Designing a nanobody against ribosomal RNA small subunit methyltransferase E

The site on this bacterial enzyme, ribosomal RNA small subunit methyltransferase E, posed a problem of mixed chemistry. It centred on a loop in which aspartates lay among hydrophobic residues, with strands alongside. A binder had to cover nonpolar surface while leaving charged groups and exposed backbone with water or another hydrogen-bonding partner.

Target sequence: MNVILLGPQDCWLDDTTVLLRDRRAVHILELLKPNLGDTLRVGIRDGALGTGRVVAMDAATVELAVQTREPPPRRHRFEIVLALPRPKMLRRILRTVAEFGVSDLHLINSARVEKSFWQSPLLAGDKVEEALLAGMERSCDTVAPRVHQHRLFRPFVEDRLVEICSGRPCLIAEMGSPQALSSAADGPAVVMIGPEGGFVPFELDLAQAVIARPVHLGERLLSVDTALTAALALGWG

Starting nanobody: QLQLVESGGGLVQAGGSMRLSCAASRNIIDINMGWHRQAPGKQRELVAKIFRDITYYADSVKGRFTISRDNTKNTVYLQMNSLKVEDTAVYYCAAIIKPLEGEYWGQGTQVTVSS

The two are predicted to dock like this:
């Protein structure tokens, strides 16, 4: 936790003073161990970053006097379309997209996405929010990625993908493509990453017929989480 | 804009009870609501706060006062029991819609506790 995230739902004792008694208070009291008057890094959810001065503490609670002025980090230039990964990988992926400051993540179906992946309790709004918050706390960000769920591949590509791209190139990751992602995207883009085993030929053909262009992430096969992280790292440049 | 109107104040004997009400002009489910008081010659002090299910009480009133709300009536209540002479003050309802952007205040209601 590199930033303490605050919101209107917290117990504000006045306009600028917040009382914490949850996991944030535990982290401050047990790990940071500040003195009264020390400042901590804070941010307002969907707002600015700044500092919170410790004005009171007891065994279970912390009171912070809050000032925020700094805008959040800029959003990543890539928007992500990702075939829904297996549940054990999903939590880490949500943290990763939050750490990179992705503005929007579109979880899509594909032939090689198992139906049971859509039944995961990790897709519940509160579980998604929890994972995103963990990534934001790591990266000192106040703005969560918006996560969208698209359960049908064909309607997504035919009815939504062009609008989502909004004039940006759409780059679909496929082994053996003639062009690298790094050379294909100089600015904002939508990047599509397939499931384990890749998109099937129908899916590649449909996406390309609508808007997508194929790119590669190198000559080696990568797991979905590795491919995503690599794509996002290439988007820094 | 948010308007707050307090009611329920008046004269009460020490040891007595009284309930204050604060009617809001809009839905309060996601608004940080509270009560403050100002005794003659003293600074205004926080008495109690409520946001959804989370409450806070000043030490001077803990165990004697209860803050609650009725979201269907957009109203916050302060139930004051075992009143003492030192509870005599003007009681103000307050709201925070968005942190760091200011507070909204009612006009206040007088509570007088006689011995």
């Amino acid at each position: 936790m590199n930033v303490i995230l605050l919101g209107p739902q917290d117990c504000w004792l006045d306009d600028t003073t917040v009382l914490l008694r949850d996991r944030r208070a535990v982290h401050i009291l047990e790990l940071l161990k500040p003195n009264l008057g020390d400042t901590l890094r804070v941010g307002i959810r969907d707002g600015a970053l700044g500092t919170g001065r410790v004005v009171a503490m007891d065994a279970a609670t912390v009171e912070l006097a809050v000032q925020t002025r700094e805008p959040p980090p800029r959003r990543h230039r890539f928007e992500i379309v990702l075939a829904l990964p297996r549940p054990k990988m999903l939590r880490r992926i949500l943290r990763t997209v939050a750490e990179f400051g992705v503005s929007d993540l579109h979880l899509i179906n594909s032939a090689r996405v198992e139906k049971s992946f859509w039944q995961s309790p990790l897709l519940a709004g509160d579980k998604v929010e929890e994972a995103l918050l963990a990534g934001m706390e790591r990266s000192c960000d106040t703005v969560a990625p918006r996560v969208h769920q698209h359960r049908l591949f064909r309607p997504f590509v035919e009815d939504r993908l062009v609008e989502i791209c909004s004039g940006r190139p759409c780059l679909i990751a496929e082994m053996g493509s003639p062009q690298a992602l790094s050379s294909a995207a100089d600015g904002p883009a939508v990047v599509m990453i397939g499931p384990e085993g890749g998109f099937v030929p129908f899916e590649l053909d449909l996406a390309q017929a609508v808007i997508a262009r194929p790119v590669h992430l190198g000559e080696r096969l990568l797991s979905v989480d590795t491919a995503l992280t690599a794509a996002l790292a290439l988007g820094w440049g | 804009q948010l308007q707050l109107v307090e009611s329920g104040g008046g004269l009460v004997q020490a040891g007595g009870s009284m309930r204050l009400s604060c009617a809001a002009s809009r839905n309060i489910i996601d608004i940080n609501m509270g009560w403050h008081r100002q005794a003659p010659g003293k600074q205004r002090e926080l008495v109690a706060k409520i946001f959804r299910d989370i409450t806070y009480y000043a030490d001077s009133v803990k165990g004697r006062f209860t803050i609650s709300r009725d979201n269907t009536k957009n109203t916050v209540y302060l139930q004051m029991n075992s009143l003492k002479v030192e509870d005599t003050a003007v009681y103000y309802c307050a709201a925070i819609i968005k942190p760091l952007e200011g507070e909204y205040w009612g006009q206040g209601t007088q509570v007088t506790v006689s011995s």

Numbering ran sequentially along each chain, without an antibody scheme. The nanobody met the target mainly through its three binding loops, CDR1, CDR2 and CDR3. Each variant was made from the best design so far, called the template. All structures and changes in binding were computed predictions, and none was checked by experiment.

The first swap was Leu100Gly in CDR3. The leucine lay against target Thr16, Ile44, Val66 and Thr68, and its backbone hydrogen-bonded to target Asp15. The variant came out behind in the prediction. It could not be placed reliably on the target, but glycine has no side chain and probably left that largely nonpolar patch uncovered.

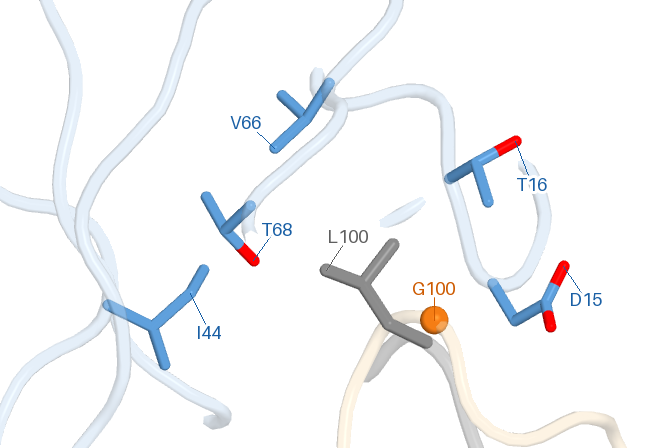
Leu100Gly, with the old side chain gray, the new residue orange, and target Asp15, Thr16, Ile44, Val66 and Thr68 blue. The close-ups each come from a single predicted structure, whose polar contacts are dashed; the discussion ignores those that don't recur across predictions.

The next variant combined Lys49Tyr and Thr55Trp in CDR2 with Glu101Arg in CDR3. Lys49 rested on target Leu13, Thr55 grazed target Arg21, and the Glu101 backbone bonded to target Asp15. It scored far below the template. No dependable structure emerged, so crowding by the larger side chains was only a possible explanation.

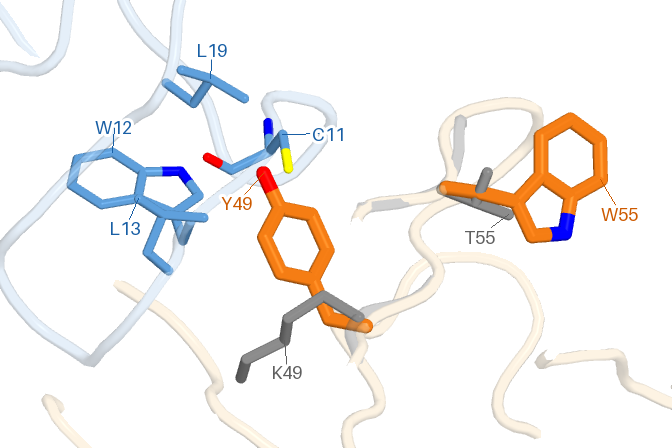
Lys49Tyr and Thr55Trp laid onto the template's pose, near target Cys11, Trp12, Leu13 and Leu19.

Phe51His in CDR2 was then joined with Lys98Arg and Leu100Gly in CDR3. Phe51 touched target Pro8 and Gln9, Lys98 just reached target Asp15, and Leu100 covered the patch around target Val66. This variant fell behind in the prediction, with its placement uncertain. Losing the leucine might have been enough, since that swap had already been costly alone.

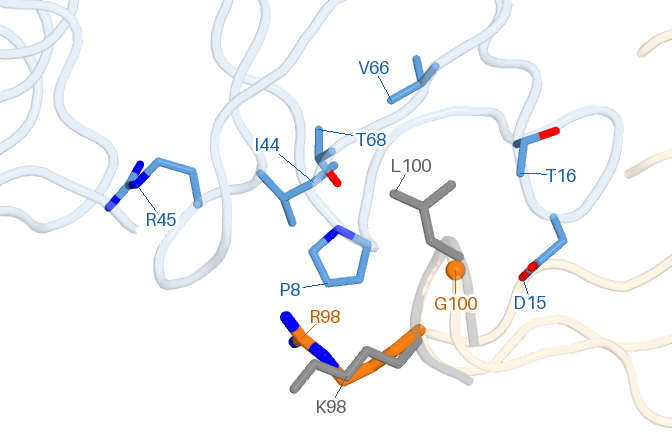
Leu100Gly and Lys98Arg, with target Pro8, Asp15, Thr16, Val66 and Thr68.

Asn32Ser in CDR1 was paired with Phe51Ala. Asn32 hydrogen-bonded to the backbone of target Asp10, while Phe51 leaned on target Pro8 and Gln9. The pair scored above the starting design and became the template. Ser32 touched target Trp12 and bonded to its backbone, Ala51 and binder Ile54 met target Cys11, and binder Ile96 reached Trp12. Smaller side chains may have let the target loop settle closer, though neither swap could be credited separately.

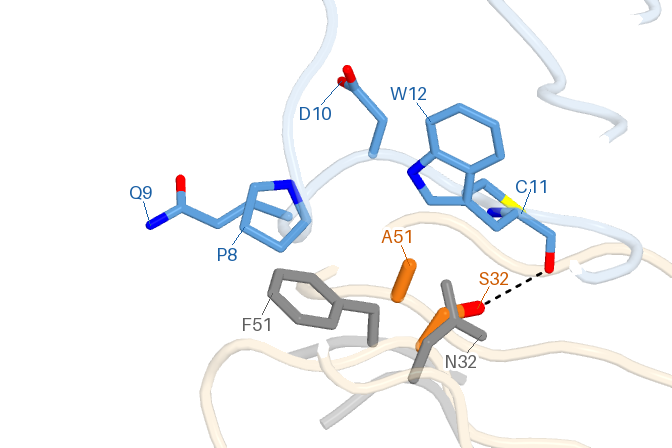
Asn32Ser and Phe51Ala beside the target stretch from Pro8 to Trp12.

Glu103Pro changed a CDR3 residue that lay against target Asp14. The prediction put it behind the template. Proline only brushed target Asp15. Although the binder gained contacts with target Gly7 and Pro8, its Gly102 lost a backbone bond to Asp15, and its Tyr56 and Ile96 parted from target Leu19 and Asp14, respectively. Proline restricts the backbone and lacks an amide hydrogen, so it probably reshaped CDR3.

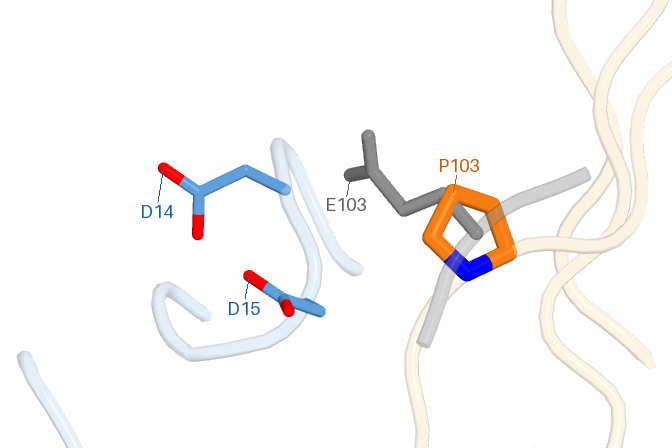
Glu103Pro beside target Asp14 and Asp15.

Ala51His, Glu101Gln and Glu103Gln came together. Ala51 sat on target Cys11, Glu101 skimmed target Asp15, and Glu103 touched target Asp14. The variant scored far below the template. His51 contacted target Gln9, Asp10 and Cys11 and bonded to the Gln9 backbone, and both glutamines reached Asp15, but binder Tyr56 lost target Leu19. The added contacts did not explain the result, though the bulkier histidine may have displaced CDR2.

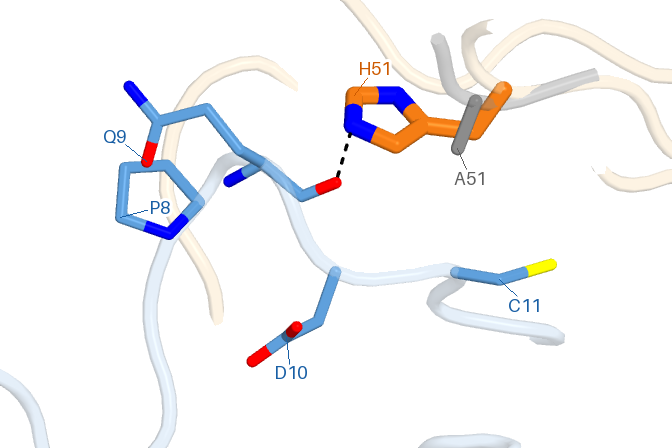
Ala51His with target Pro8, Gln9, Asp10 and Cys11.

Ser32Lys was tried with Ile97Leu in CDR3. The serine bonded to the backbone of target Trp12, whereas the isoleucine hardly reached target Pro8. This pair came out far behind in the prediction and gave no trustworthy pose. A long lysine may not have fitted so near the target backbone, although the leucine could also have contributed.

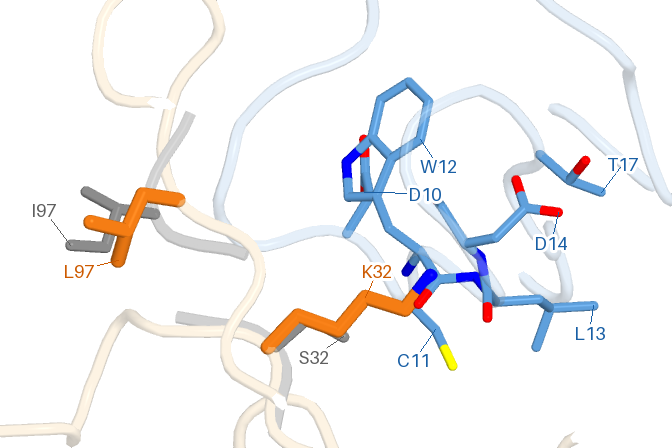
Ser32Lys and Ile97Leu laid onto the template's pose, along target Asp10 to Asp14.

Arg52Gln in CDR2 accompanied Gly102His in CDR3. Arg52 lay against target Gln9, and the Gly102 backbone bonded to target Asp15. The variant scored about level with the template, which was kept. Gln52 still touched Gln9, His102 made no lasting contact, and binder Glu103 came near the like charge of Asp15. These changes apparently mattered little or offset one another.

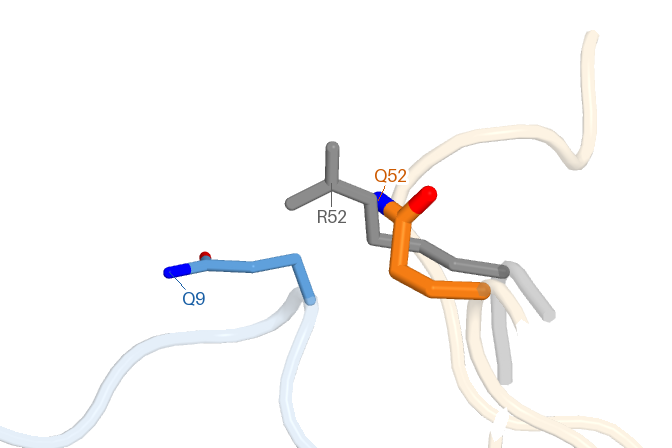
Arg52Gln beside target Gln9.

Another variant combined Ser32Pro, Ile54Asp in CDR2, and Glu103Gln. The old residues met target Trp12, Cys11 and Asp14, respectively. It came out ahead in the prediction, and all three swaps entered the template. Asp54 formed a salt bridge with target Arg21, Gln103 touched target Asp14 and Asp15, and Pro32 stayed on Trp12 without the hydrogen bond. Binder Lys49 also gained contact with Cys11 and a bond to the backbone of target Leu13. Better charge matching was a plausible cause, since an acid had been added beside an arginine and another removed from beside the aspartates.

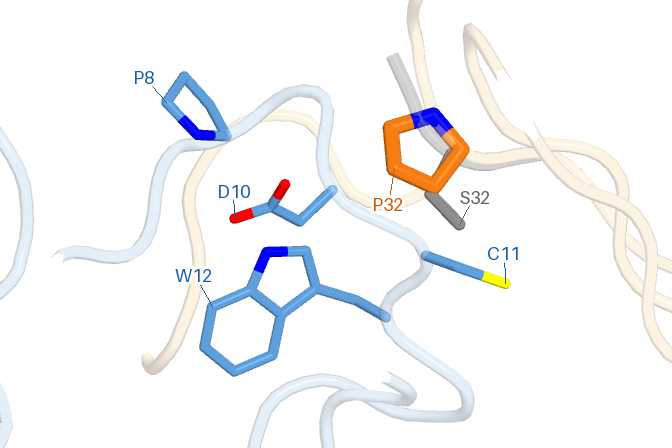
Ser32Pro with target Pro8, Asp10, Cys11 and Trp12.

Gly102Ile replaced the glycine whose backbone bonded to target Asp15. This single swap scored far below the template, and its binding geometry was unresolved. Size alone seemed an unlikely cause, because histidine had been tolerated here in an earlier pair. Isoleucine branches right next to the backbone and may have hindered the shape that CDR3 needed.

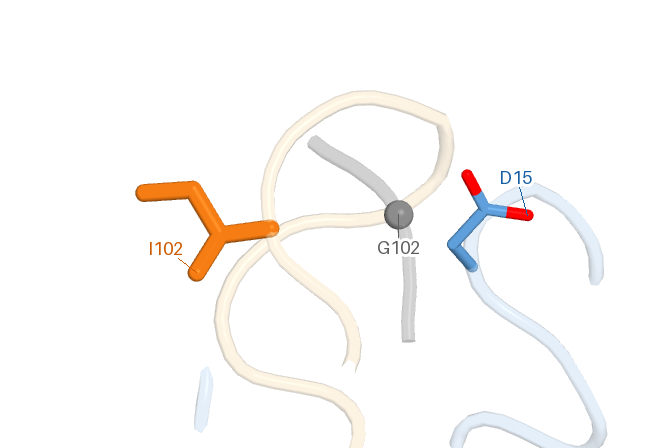
Gly102Ile laid onto the template's pose, beside target Asp15.

Asp54Val and Gln103Arg changed the partner of target Arg21 and the residue lying on target Asp14 and Asp15. In the prediction they came out far behind, with no reliable placement. Valine could not form the salt bridge, which may explain part of the loss. Arginine might have been expected to suit the aspartates, but its own effect could not be separated.

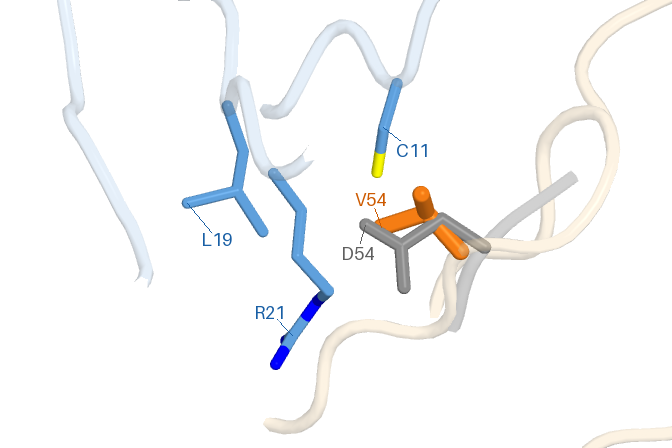
Asp54Val with target Cys11, Leu19 and Arg21.

Asp30Ser, Tyr56Phe and Leu100Asn altered all three loops. Asp30 touched target Gln9, Tyr56 lay on target Leu13 and Leu19, and Leu100 covered target Thr16, Val66 and Thr68. The variant scored far below the template. Ser30 and Phe56 kept the same neighbours, while Asn100 exchanged the leucine's packing for extra hydrogen bonds to target Asp15 and Thr68. That exchange was the likeliest cause, since polar groups must give up water to bond and may not repay the loss of hydrophobic contact.

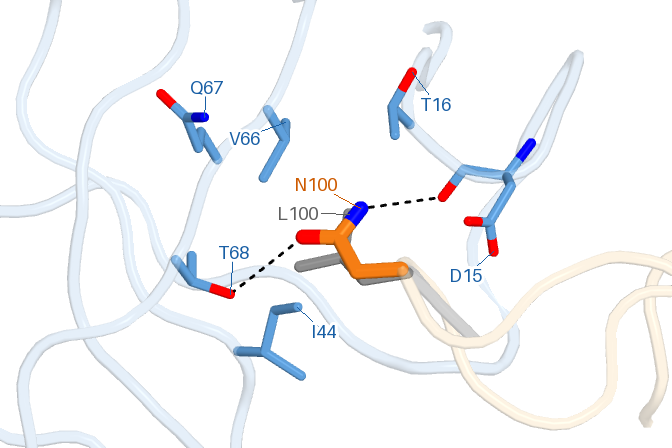
Leu100Asn with target Asp15, Thr16, Ile44, Val66 and Thr68.

Pro32Glu and Ala51Val replaced residues resting on target Trp12 and Cys11. The prediction left this variant far behind and did not settle its pose. Both swaps added bulk near the target loop, and glutamate may also have been repelled by the loop's aspartates.

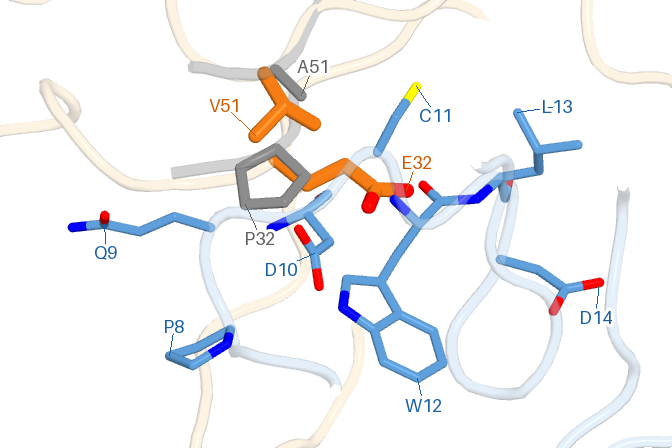
Pro32Glu and Ala51Val laid onto the template's pose, along target Pro8 to Asp14.

Pro32Ser, made alone, restored serine where proline touched target Trp12. It scored above the template and was carried forward. Serine kept that contact and bonded to the backbones of target Asp10 and Trp12, which probably outweighed the bonds lost from binder Lys49 to Trp12 and from binder Arg52 to target Gln9. The earlier three-swap gain therefore seemed to have come from Asp54, Gln103 or both.

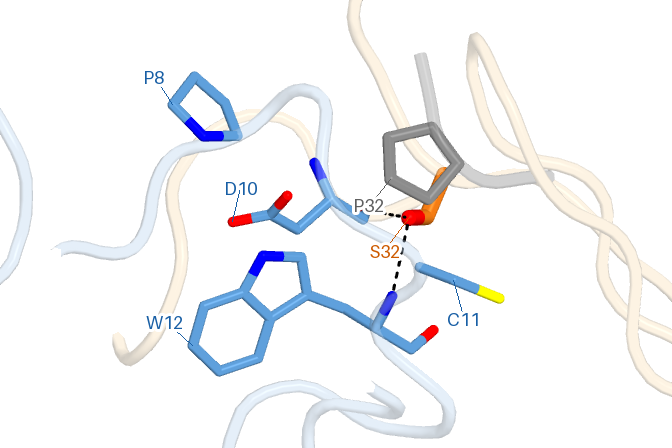
Pro32Ser with target Pro8, Asp10, Cys11 and Trp12.

Ala51Phe was combined with Ile96Val in CDR3. Ala51 touched target Cys11, and Ile96 spanned target Trp12, Asp14 and Asp15. The pair came out far behind in the prediction. Val96 kept the same partners, but Phe51 lay on target Gln9 and Asp10 instead of Cys11. Binder Ser32 lost its bond to Asp10 and its packing against Trp12, and binder Lys49 left Cys11, suggesting that the ring had wedged the surfaces apart.

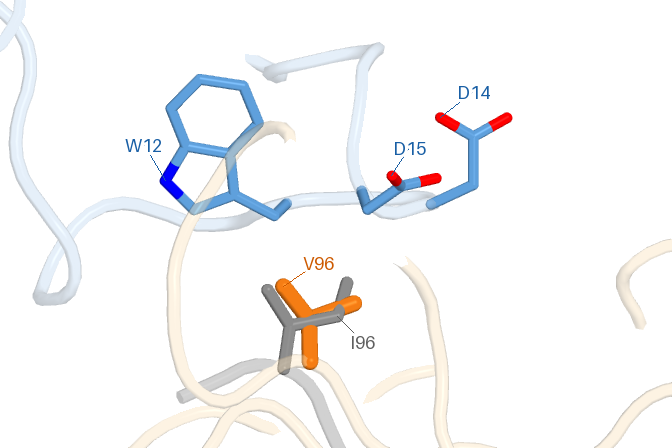
Ile96Val with target Trp12, Asp14 and Asp15.

The best design overall carried Asn32Ser, Phe51Ala, Ile54Asp and Glu103Gln. It scored far above the starting nanobody, and its interface was modelled with confidence.

Final sequence: QLQLVESGGGLVQAGGSMRLSCAASRNIIDISMGWHRQAPGKQRELVAKIARDDTYYADSVKGRFTISRDNTKNTVYLQMNSLKVEDTAVYYCAAIIKPLEGQYWGQGTQVTVSS

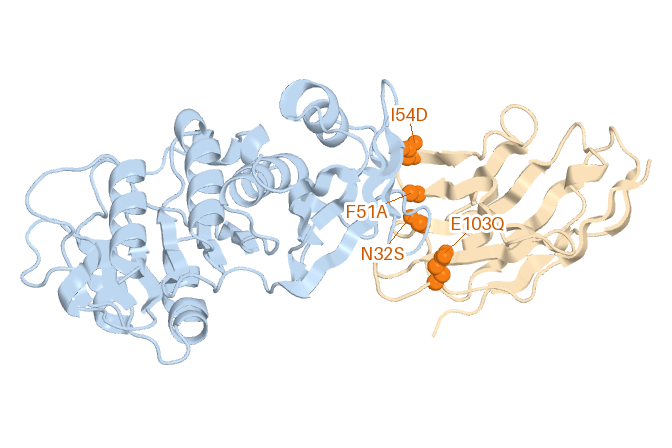
The final complex, with the target pale blue, the binder pale orange, and side chains that differ from the start as orange spheres.

Taken together, the predictions favored small binder residues against the target stretch from Asp10 to Trp12: serine at 32, able to bond to exposed backbone, and alanine at 51, although that position was never varied alone. They favored a hydrophobic leucine at 100 over target Thr16, Val66 and Thr68. Aspartate at 54 facing target Arg21 and neutral glutamine at 103 beside target Asp14 and Asp15 were favored as a pair. Binder Leu46, Lys49 and Tyr56 covered target Leu13, binder Ile96 and Pro99 met Trp12, and the binder backbone at Leu100 and Gly102 held Asp15.

The clearest things to avoid were glycine at 100, isoleucine at 102, and proline at 32 or 103. Combined swaps also argued against long charged side chains at 32, residues larger than alanine at 51, losing the acid at 54, and a polar residue at 100. In these predictions, extra hydrogen bonds did not make up for lost fit or lost nonpolar packing.